# Stepwise mutation of a nanobody against tRNA(adenine(34)) deaminase

The target, tRNA(adenine(34)) deaminase: MNDEKFMRQAIELSKLAVEHGNEPFGAVLVKDNEVVYTNENQIYTMKDPTFHAEAGLIRRFCMETGIRNLSEYTLYSSCEPCFMCSGAMVWVKLGRLVYAASNLDLEEILEKKGSNCSQMVFEHSNHKPEVCAGILREESINVLKNYFTARRN

The starting nanobody, numbered sequentially along its chain: QVQLQESGGGLVQAGGSLRLSCAASGRTSSIYAVGWFRQAPGKEREFVATVHWDVDITVYADFVKGRFTLSRDNAKNMVYLQMNSLKPEDTAVYYCGASRDVALRRPAKVYDYWGQGTQVTVSS

Here is the predicted structure of the unmutated complex.
Amino acid sequence: MNDEKFMRQAIELSKLAVEHGNEPFGAVLVKDNEVVYTNENQIYTMKDPTFHAEAGLIRRFCMETGIRNLSEYTLYSSCEPCFMCSGAMVWVKLGRLVYAASNLDLEEILEKKGSNCSQMVFEHSNHKPEVCAGILREESINVLKNYFTARRN
Amino acid sequence: QVQLQESGGGLVQAGGSLRLSCAASGRTSSIYAVGWFRQAPGKEREFVATVHWDVDITVYADFVKGRFTLSRDNAKNMVYLQMNSLKPEDTAVYYCGASRDVALRRPAKVYDYWGQGTQVTVSS
């Protein structure tokens, strides 16, 4: 029942990522119904095209805490993780993934042909998280539209 | 630069309470998180709690176990740590730290700004 609370936090981080000069993606890591880590997309400010909200969160959290297995953790992402971030979730054996907007939603906004990128990774892996898609989907879609539609012009 | 000033430390008996304050000044628009760390003699600075500067997200160390509550007052650029049910093990110098990193709960060694510390002593 707290999924909407944590997802709202991830979406707020996605808005702040834009204010901070990056792309509109945010992530929150939760264990035992408590936030233990957060991240925003930082691809421009860190000058690292792989510094996505999800993968960057996972890398830093594991390095800083020494925890290498996230089977007891839930990751909330404002948007469905890409191939890279989904792979990171496999490597850390993430227990649960919750996301708002899908990659199909994002690709529709970008006027591109989309895919079920996270599902494709998980189905071809020896581990997958429990997935809960679409929590606060419309709220995240609005953030994505505001950012990407403005820049299309 | 950002300046941090702690206050509210003191001597208290076990089971008692203290409220620590951290006043932030200077270029506070460049900070993302403010938190409390503590350092007992001969030990490294230990994470206690961190709050996001803009979003209502707080992270606590496991040893807190609901005894401490971190809050902020953005209008006054203040962060507070309400410490209840204090134990002798909580005795330490408490530091307010601020980070320019957008990730919440970073280790002490990567925090950008620090206050001078305030002593908390819990007698048995």

Every structure, gain, loss and neutral effect described here was estimated by computation, and none was measured.

## Step 1. p.Val102Thr

With p.Val102Thr in CDR3, the nanobody was predicted to bind about as readily as before. Valine had rested against the target's Glu40 and Gln42. Threonine, similar in shape but bearing a hydroxyl, kept the Glu40 contact and added a hydrogen bond to it, while losing Gln42. The two effects may have cancelled, and the starting design remained the template.

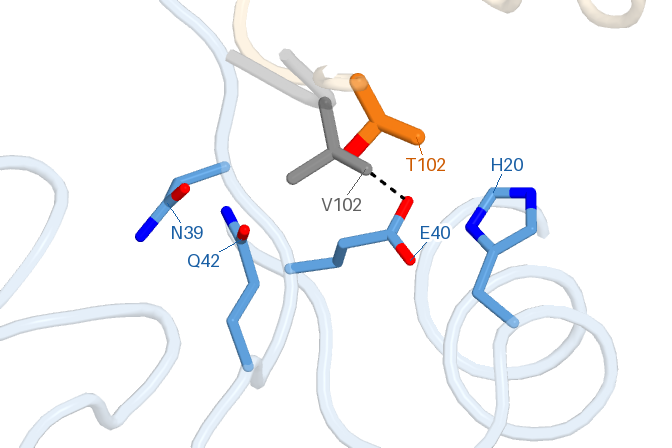
The p.Val102Thr site with target His20, Asn39, Glu40 and Gln42, showing the old side chain in gray, the new in orange and target residues in blue. Dashes in these pictures mark polar contacts in a single prediction; the text goes by what most predictions agree on, which may be fewer bonds.

## Step 2. p.Asp56Thr

Compared with the template, p.Asp56Thr in CDR2 was computed to be negative for binding. The backbone of Asp56 had formed a hydrogen bond to Gln9, on a target helix, and the variant could not be placed reliably. Since that bond did not use the side chain, branched threonine may have acted by disturbing the loop's shape. The mutation was dropped.

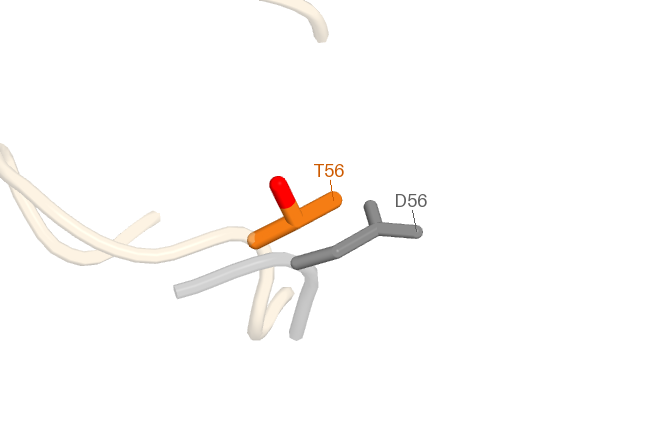
The p.Asp56Thr site, with no target residue near enough to draw.

## Step 3. p.Ile57Val

The predicted consequence of p.Ile57Val for complex formation was a loss. Ile57, in CDR2, had fitted against the target's Gln9, Val35 and Thr38, where a helix lay beside a strand. Valine is just one carbon smaller, yet no dependable model of the complex emerged, suggesting that the site needed isoleucine's full reach. Isoleucine was retained.

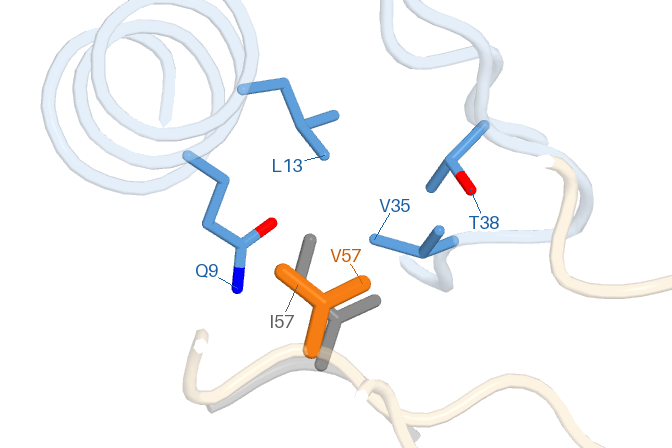
The p.Ile57Val site with target Gln9, Leu13, Val35 and Thr38.

## Step 4. p.Arg105Lys

Next, p.Arg105Lys in CDR3 was examined, and it diminished predicted binding. Arginine had lain against the target's Tyr37, whereas the lysine variant's position on the target was uncertain. Lysine preserves the positive charge, so charge alone was apparently insufficient here. The template was unchanged.

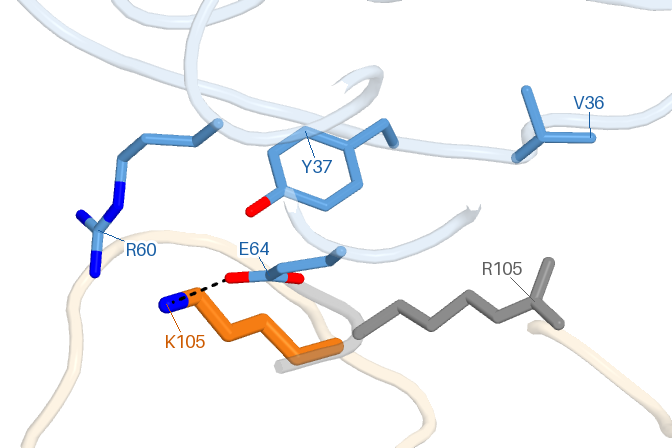
The p.Arg105Lys site with target Val36, Tyr37, Arg60 and Glu64.

## Step 5. p.Arg105Met

For p.Arg105Met, predicted affinity was essentially flat. Methionine leaned on the target's Glu64 instead of Tyr37. The neighboring binder residue, Arg106, lost its hydrogen bond to Tyr37 but also left the target's like-charged Arg60, possibly an even trade. A positive charge at position 105 thus seemed dispensable, although methionine was not adopted.

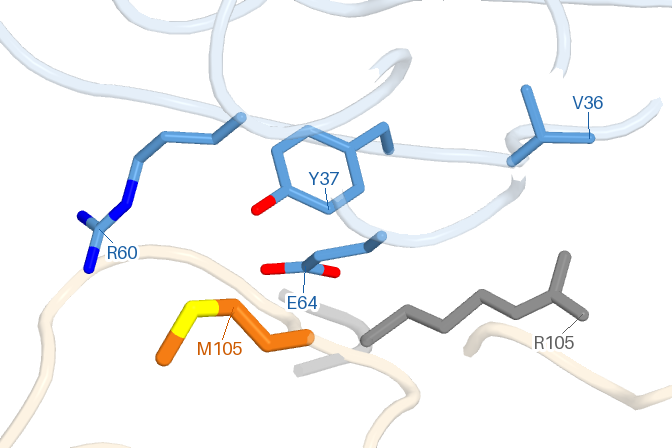
The p.Arg105Met site with target Val36, Tyr37, Arg60 and Glu64.

## Step 6. p.Asp54Asn

In the p.Asp54Asn variant, modelled recognition of the target roughly equalled that of the template. Both residues sat against Leu16 on the target helix, a contact that presumably depended more on their shared shape than on charge. Outside CDR2, the binder's Arg106 again lost its hydrogen bond to target Tyr37, without evident cost. Aspartate stayed.

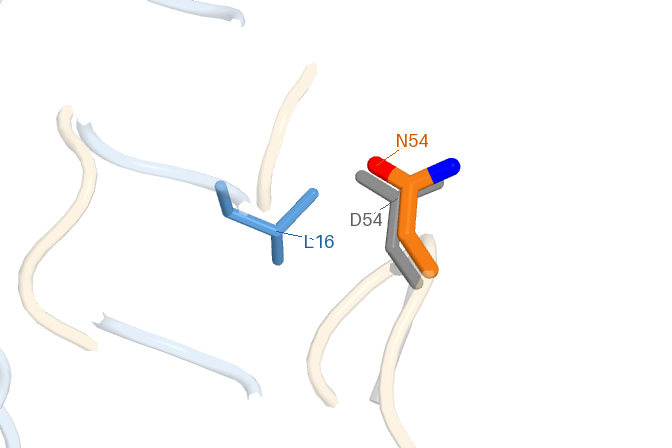
The p.Asp54Asn site with target Leu16.

## Step 7. p.Thr58Glu

Carrying p.Thr58Glu, the nanobody was expected to bind much as it had before. This CDR2 position only grazed the target's Val35, whether it held threonine or glutamate. The added length and charge probably had little to interact with, and the mutation was not kept.

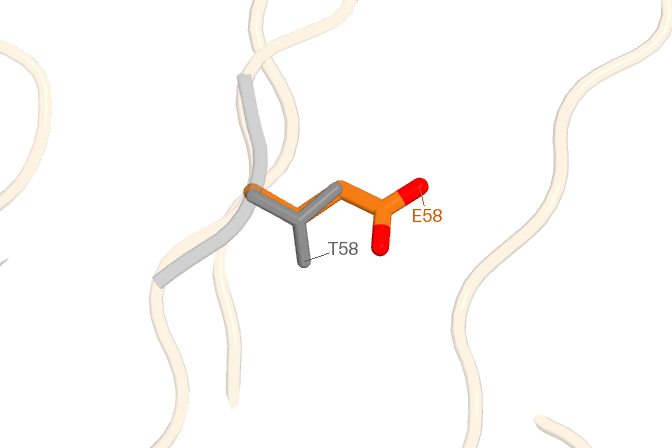
The p.Thr58Glu site, with no target residue within drawing range.

## Step 8. p.Arg106Leu

Against the template, p.Arg106Leu in CDR3 was computed to be about neutral for binding. Arginine had made a hydrogen bond to target Tyr37 and a salt bridge to Glu64, while also pressing against the positively charged Arg60. Leucine merely brushed all three. Relief from repulsion may have offset the lost bonds, a reminder that a residue with many contacts need not contribute much overall. Arginine remained.

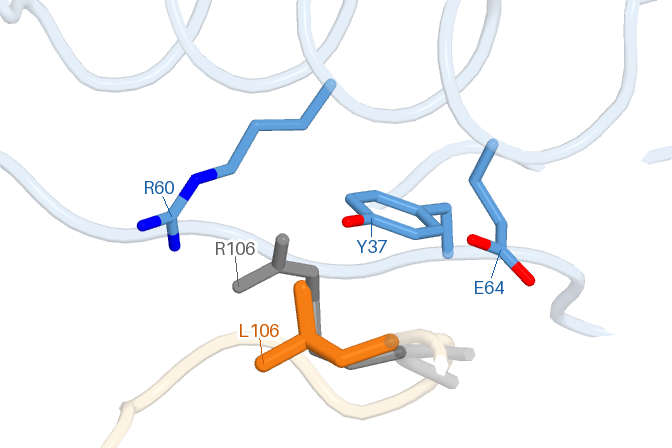
The p.Arg106Leu site with target Tyr37, Arg60 and Glu64.

## Step 9. p.Ile57Gln

For complex formation, p.Ile57Gln brought a large predicted loss. Isoleucine's packing against target Gln9, Val35 and Thr38 gave way to a complex that could not be modelled with confidence. A polar amide is costly to bury without hydrogen-bonding partners, which may explain why glutamine fared worse than valine. It was discarded.

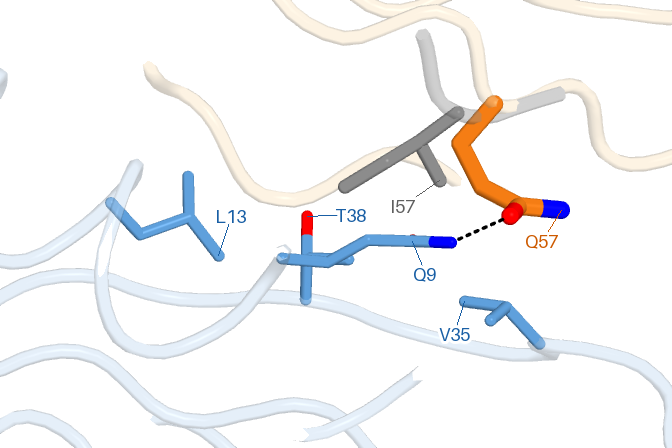
The p.Ile57Gln site with target Gln9, Leu13, Val35 and Thr38.

## Step 10. p.Ile57Lys

When p.Ile57Lys was examined, predicted binding was greatly diminished. Again, no trustworthy arrangement replaced the one in which isoleucine met target Gln9, Val35 and Thr38. Lysine would have had to shed water from its charged tip to enter these largely nonpolar surroundings, a likely source of the penalty. The template stood.

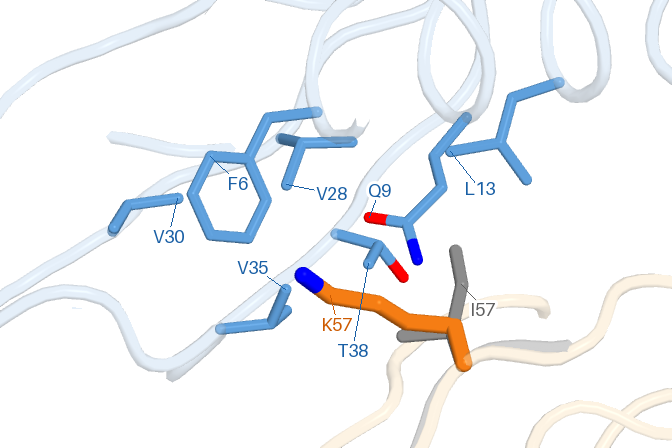
The p.Ile57Lys variant laid onto the template's pose, with target residues including Phe6, Gln9, Leu13, Val35 and Thr38.

## Step 11. p.Tyr32Asp

With p.Tyr32Asp in CDR1, predicted affinity went down. The tyrosine ring had rested on the target's His20, and the aspartate variant had no well-defined placement. The mutation both removed a ring and introduced a negative charge in the vicinity of target Glu40, so this step alone could not separate the two effects. It was not carried forward.

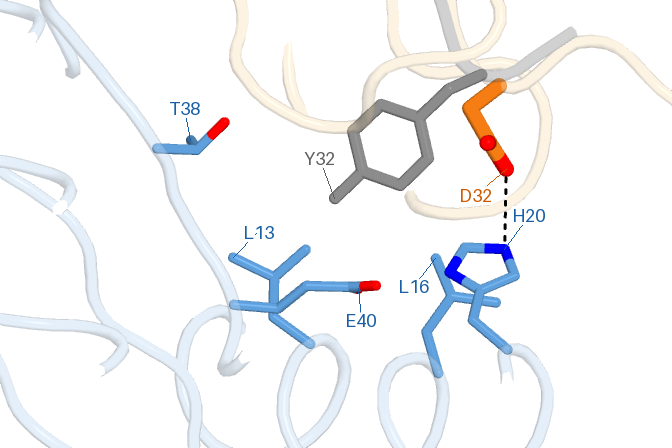
The p.Tyr32Asp site with target Leu13, Leu16, His20, Thr38 and Glu40.

## Step 12. p.Val102Pro

In the p.Val102Pro variant, predicted recognition of the target was improved over the template. Proline kept valine's contacts with target Glu40 and Gln42, while the binder's adjacent Ala103 lost touch with Tyr37. Added contact therefore did not account for the gain. Proline restricts the backbone and may have held CDR3 in a suitable shape, which threonine would not have done. This variant became the template.

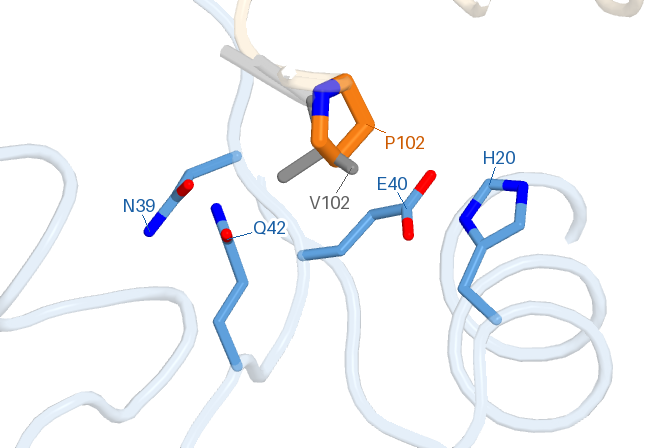
The p.Val102Pro site with target His20, Asn39, Glu40 and Gln42.

## Step 13. p.Arg105Phe

With p.Arg105Phe added, the nanobody was predicted to bind less readily. Phenylalanine touched the target's Arg60 and Glu64 as well as Tyr37, but binder Arg106 lost its Tyr37 hydrogen bond and its contact with Arg60. Methionine had caused the same losses without penalty, so these did not explain the decline. The rigid ring may simply have fitted less well than a flexible chain, and it was rejected.

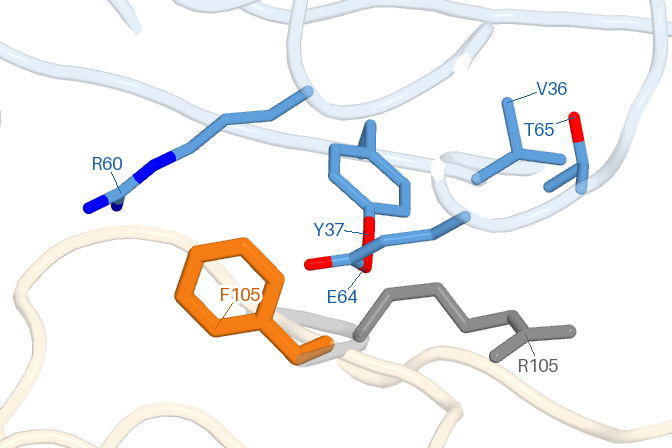
The p.Arg105Phe site with target Val36, Tyr37, Arg60, Glu64 and Thr65.

## Step 14. p.Ala108Glu

Relative to the template, p.Ala108Glu was computed to be positive for binding. Neither residue at this CDR3 position made lasting contact with the target, but the binder's nearby arginines rearranged. Arg105 exchanged its packing on target Tyr37 for the hydrogen bond previously made by Arg106, and also took over the place near Arg60. Glutamate may have acted indirectly, by reshaping the loop or tempering its positive charge. It joined Pro102 in the template.

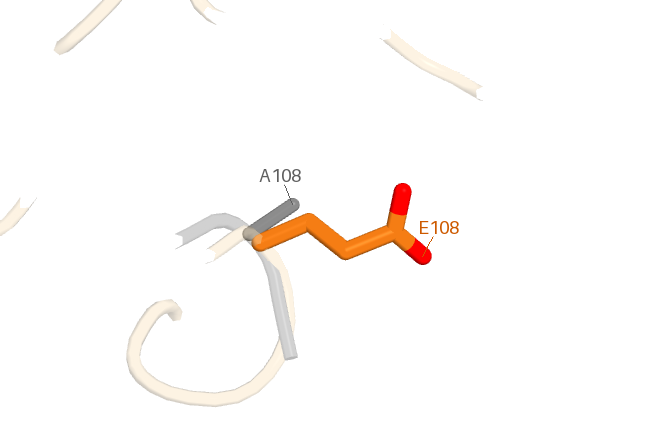
The p.Ala108Glu site, with no target residue close enough to show.

## Step 15. p.Tyr32Gly

The modelled effect of p.Tyr32Gly on complex formation was a gain. Tyrosine's contact with target His20 disappeared, and glycine made no persistent contact of its own, so the contacts offered no explanation. Removing bulk or freeing the CDR1 backbone may have helped the other loops settle. The result also suggested that the earlier loss came from aspartate itself more than from the missing ring, although the templates differed. Glycine was carried forward.

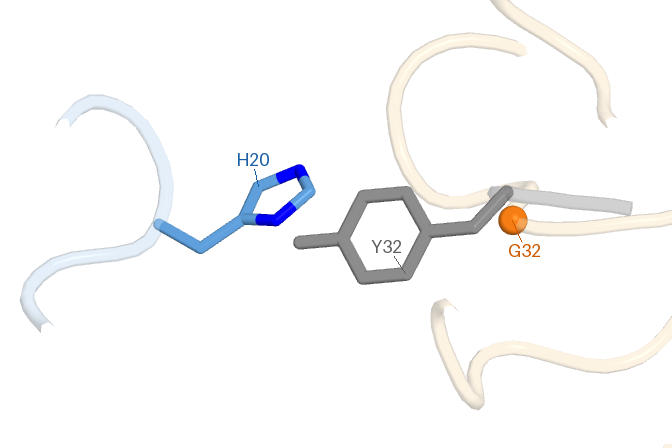
The p.Tyr32Gly site with target His20.

## Step 16. p.Ile57Tyr

On examination, p.Ile57Tyr sharply diminished predicted binding. In this template, isoleucine nestled against the target's Leu13 as well as Gln9, Val35 and Thr38. No reliable complex was obtained with tyrosine, whose ring was probably too large for the space. Isoleucine was kept.

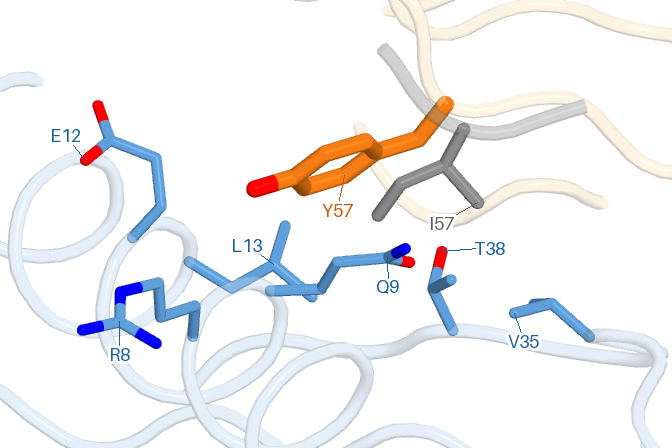
The p.Ile57Tyr site with target Arg8, Gln9, Glu12, Leu13, Val35 and Thr38.

## The resulting design and what the target favored

The best design was p.Tyr32Gly/p.Val102Pro/p.Ala108Glu, with a confidently modelled interface and far better predicted binding than the starting nanobody.

Its sequence: QVQLQESGGGLVQAGGSLRLSCAASGRTSSIGAVGWFRQAPGKEREFVATVHWDVDITVYADFVKGRFTLSRDNAKNMVYLQMNSLKPEDTAVYYCGASRDPALRRPEKVYDYWGQGTQVTVSS

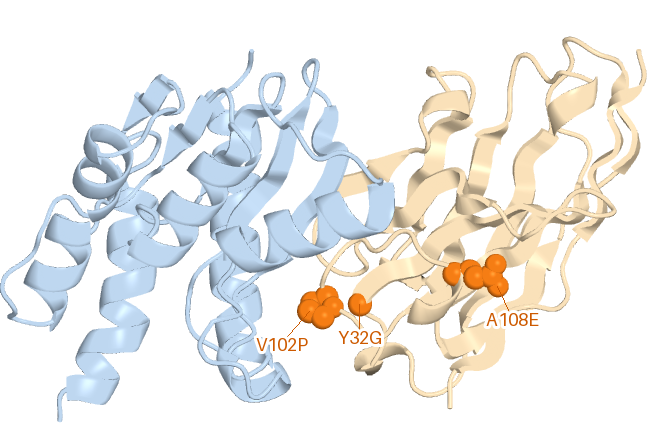
The whole final complex, with the target in pale blue, the binder in pale orange and the side chains that differ from the start as orange spheres.

CDR2 and CDR3 carried the modelled interface. In CDR2, the predictions most clearly favored a medium-sized, branched hydrophobic residue at position 57: isoleucine outperformed smaller, polar, charged and aromatic replacements. They also preferred aspartate to threonine at 56, whereas 54 accepted asparagine and 58 accepted glutamate. His52 and Val55 lay along the target helix and Val59 against target Val35 and Val36, but these positions were never varied.

In CDR3, the untested Asp101 formed a salt bridge with target Arg60, and the backbone of Leu104, also untested, bonded to target Thr38. The predictions favored proline at 102 and arginine at 105, which in the final model bonded to target Tyr37 and paired with Glu64. Methionine at 105 and leucine at 106 were tolerated, though only the starting template was used to test them. At the margins, glutamate at 108 and glycine at 32 were favored despite making no steady contact.

Overall, the predictions favored preserving the hydrophobic fit of Ile57 and adjusting the loops around it, while avoiding aspartate at 32, threonine at 56, and lysine or phenylalanine at 105.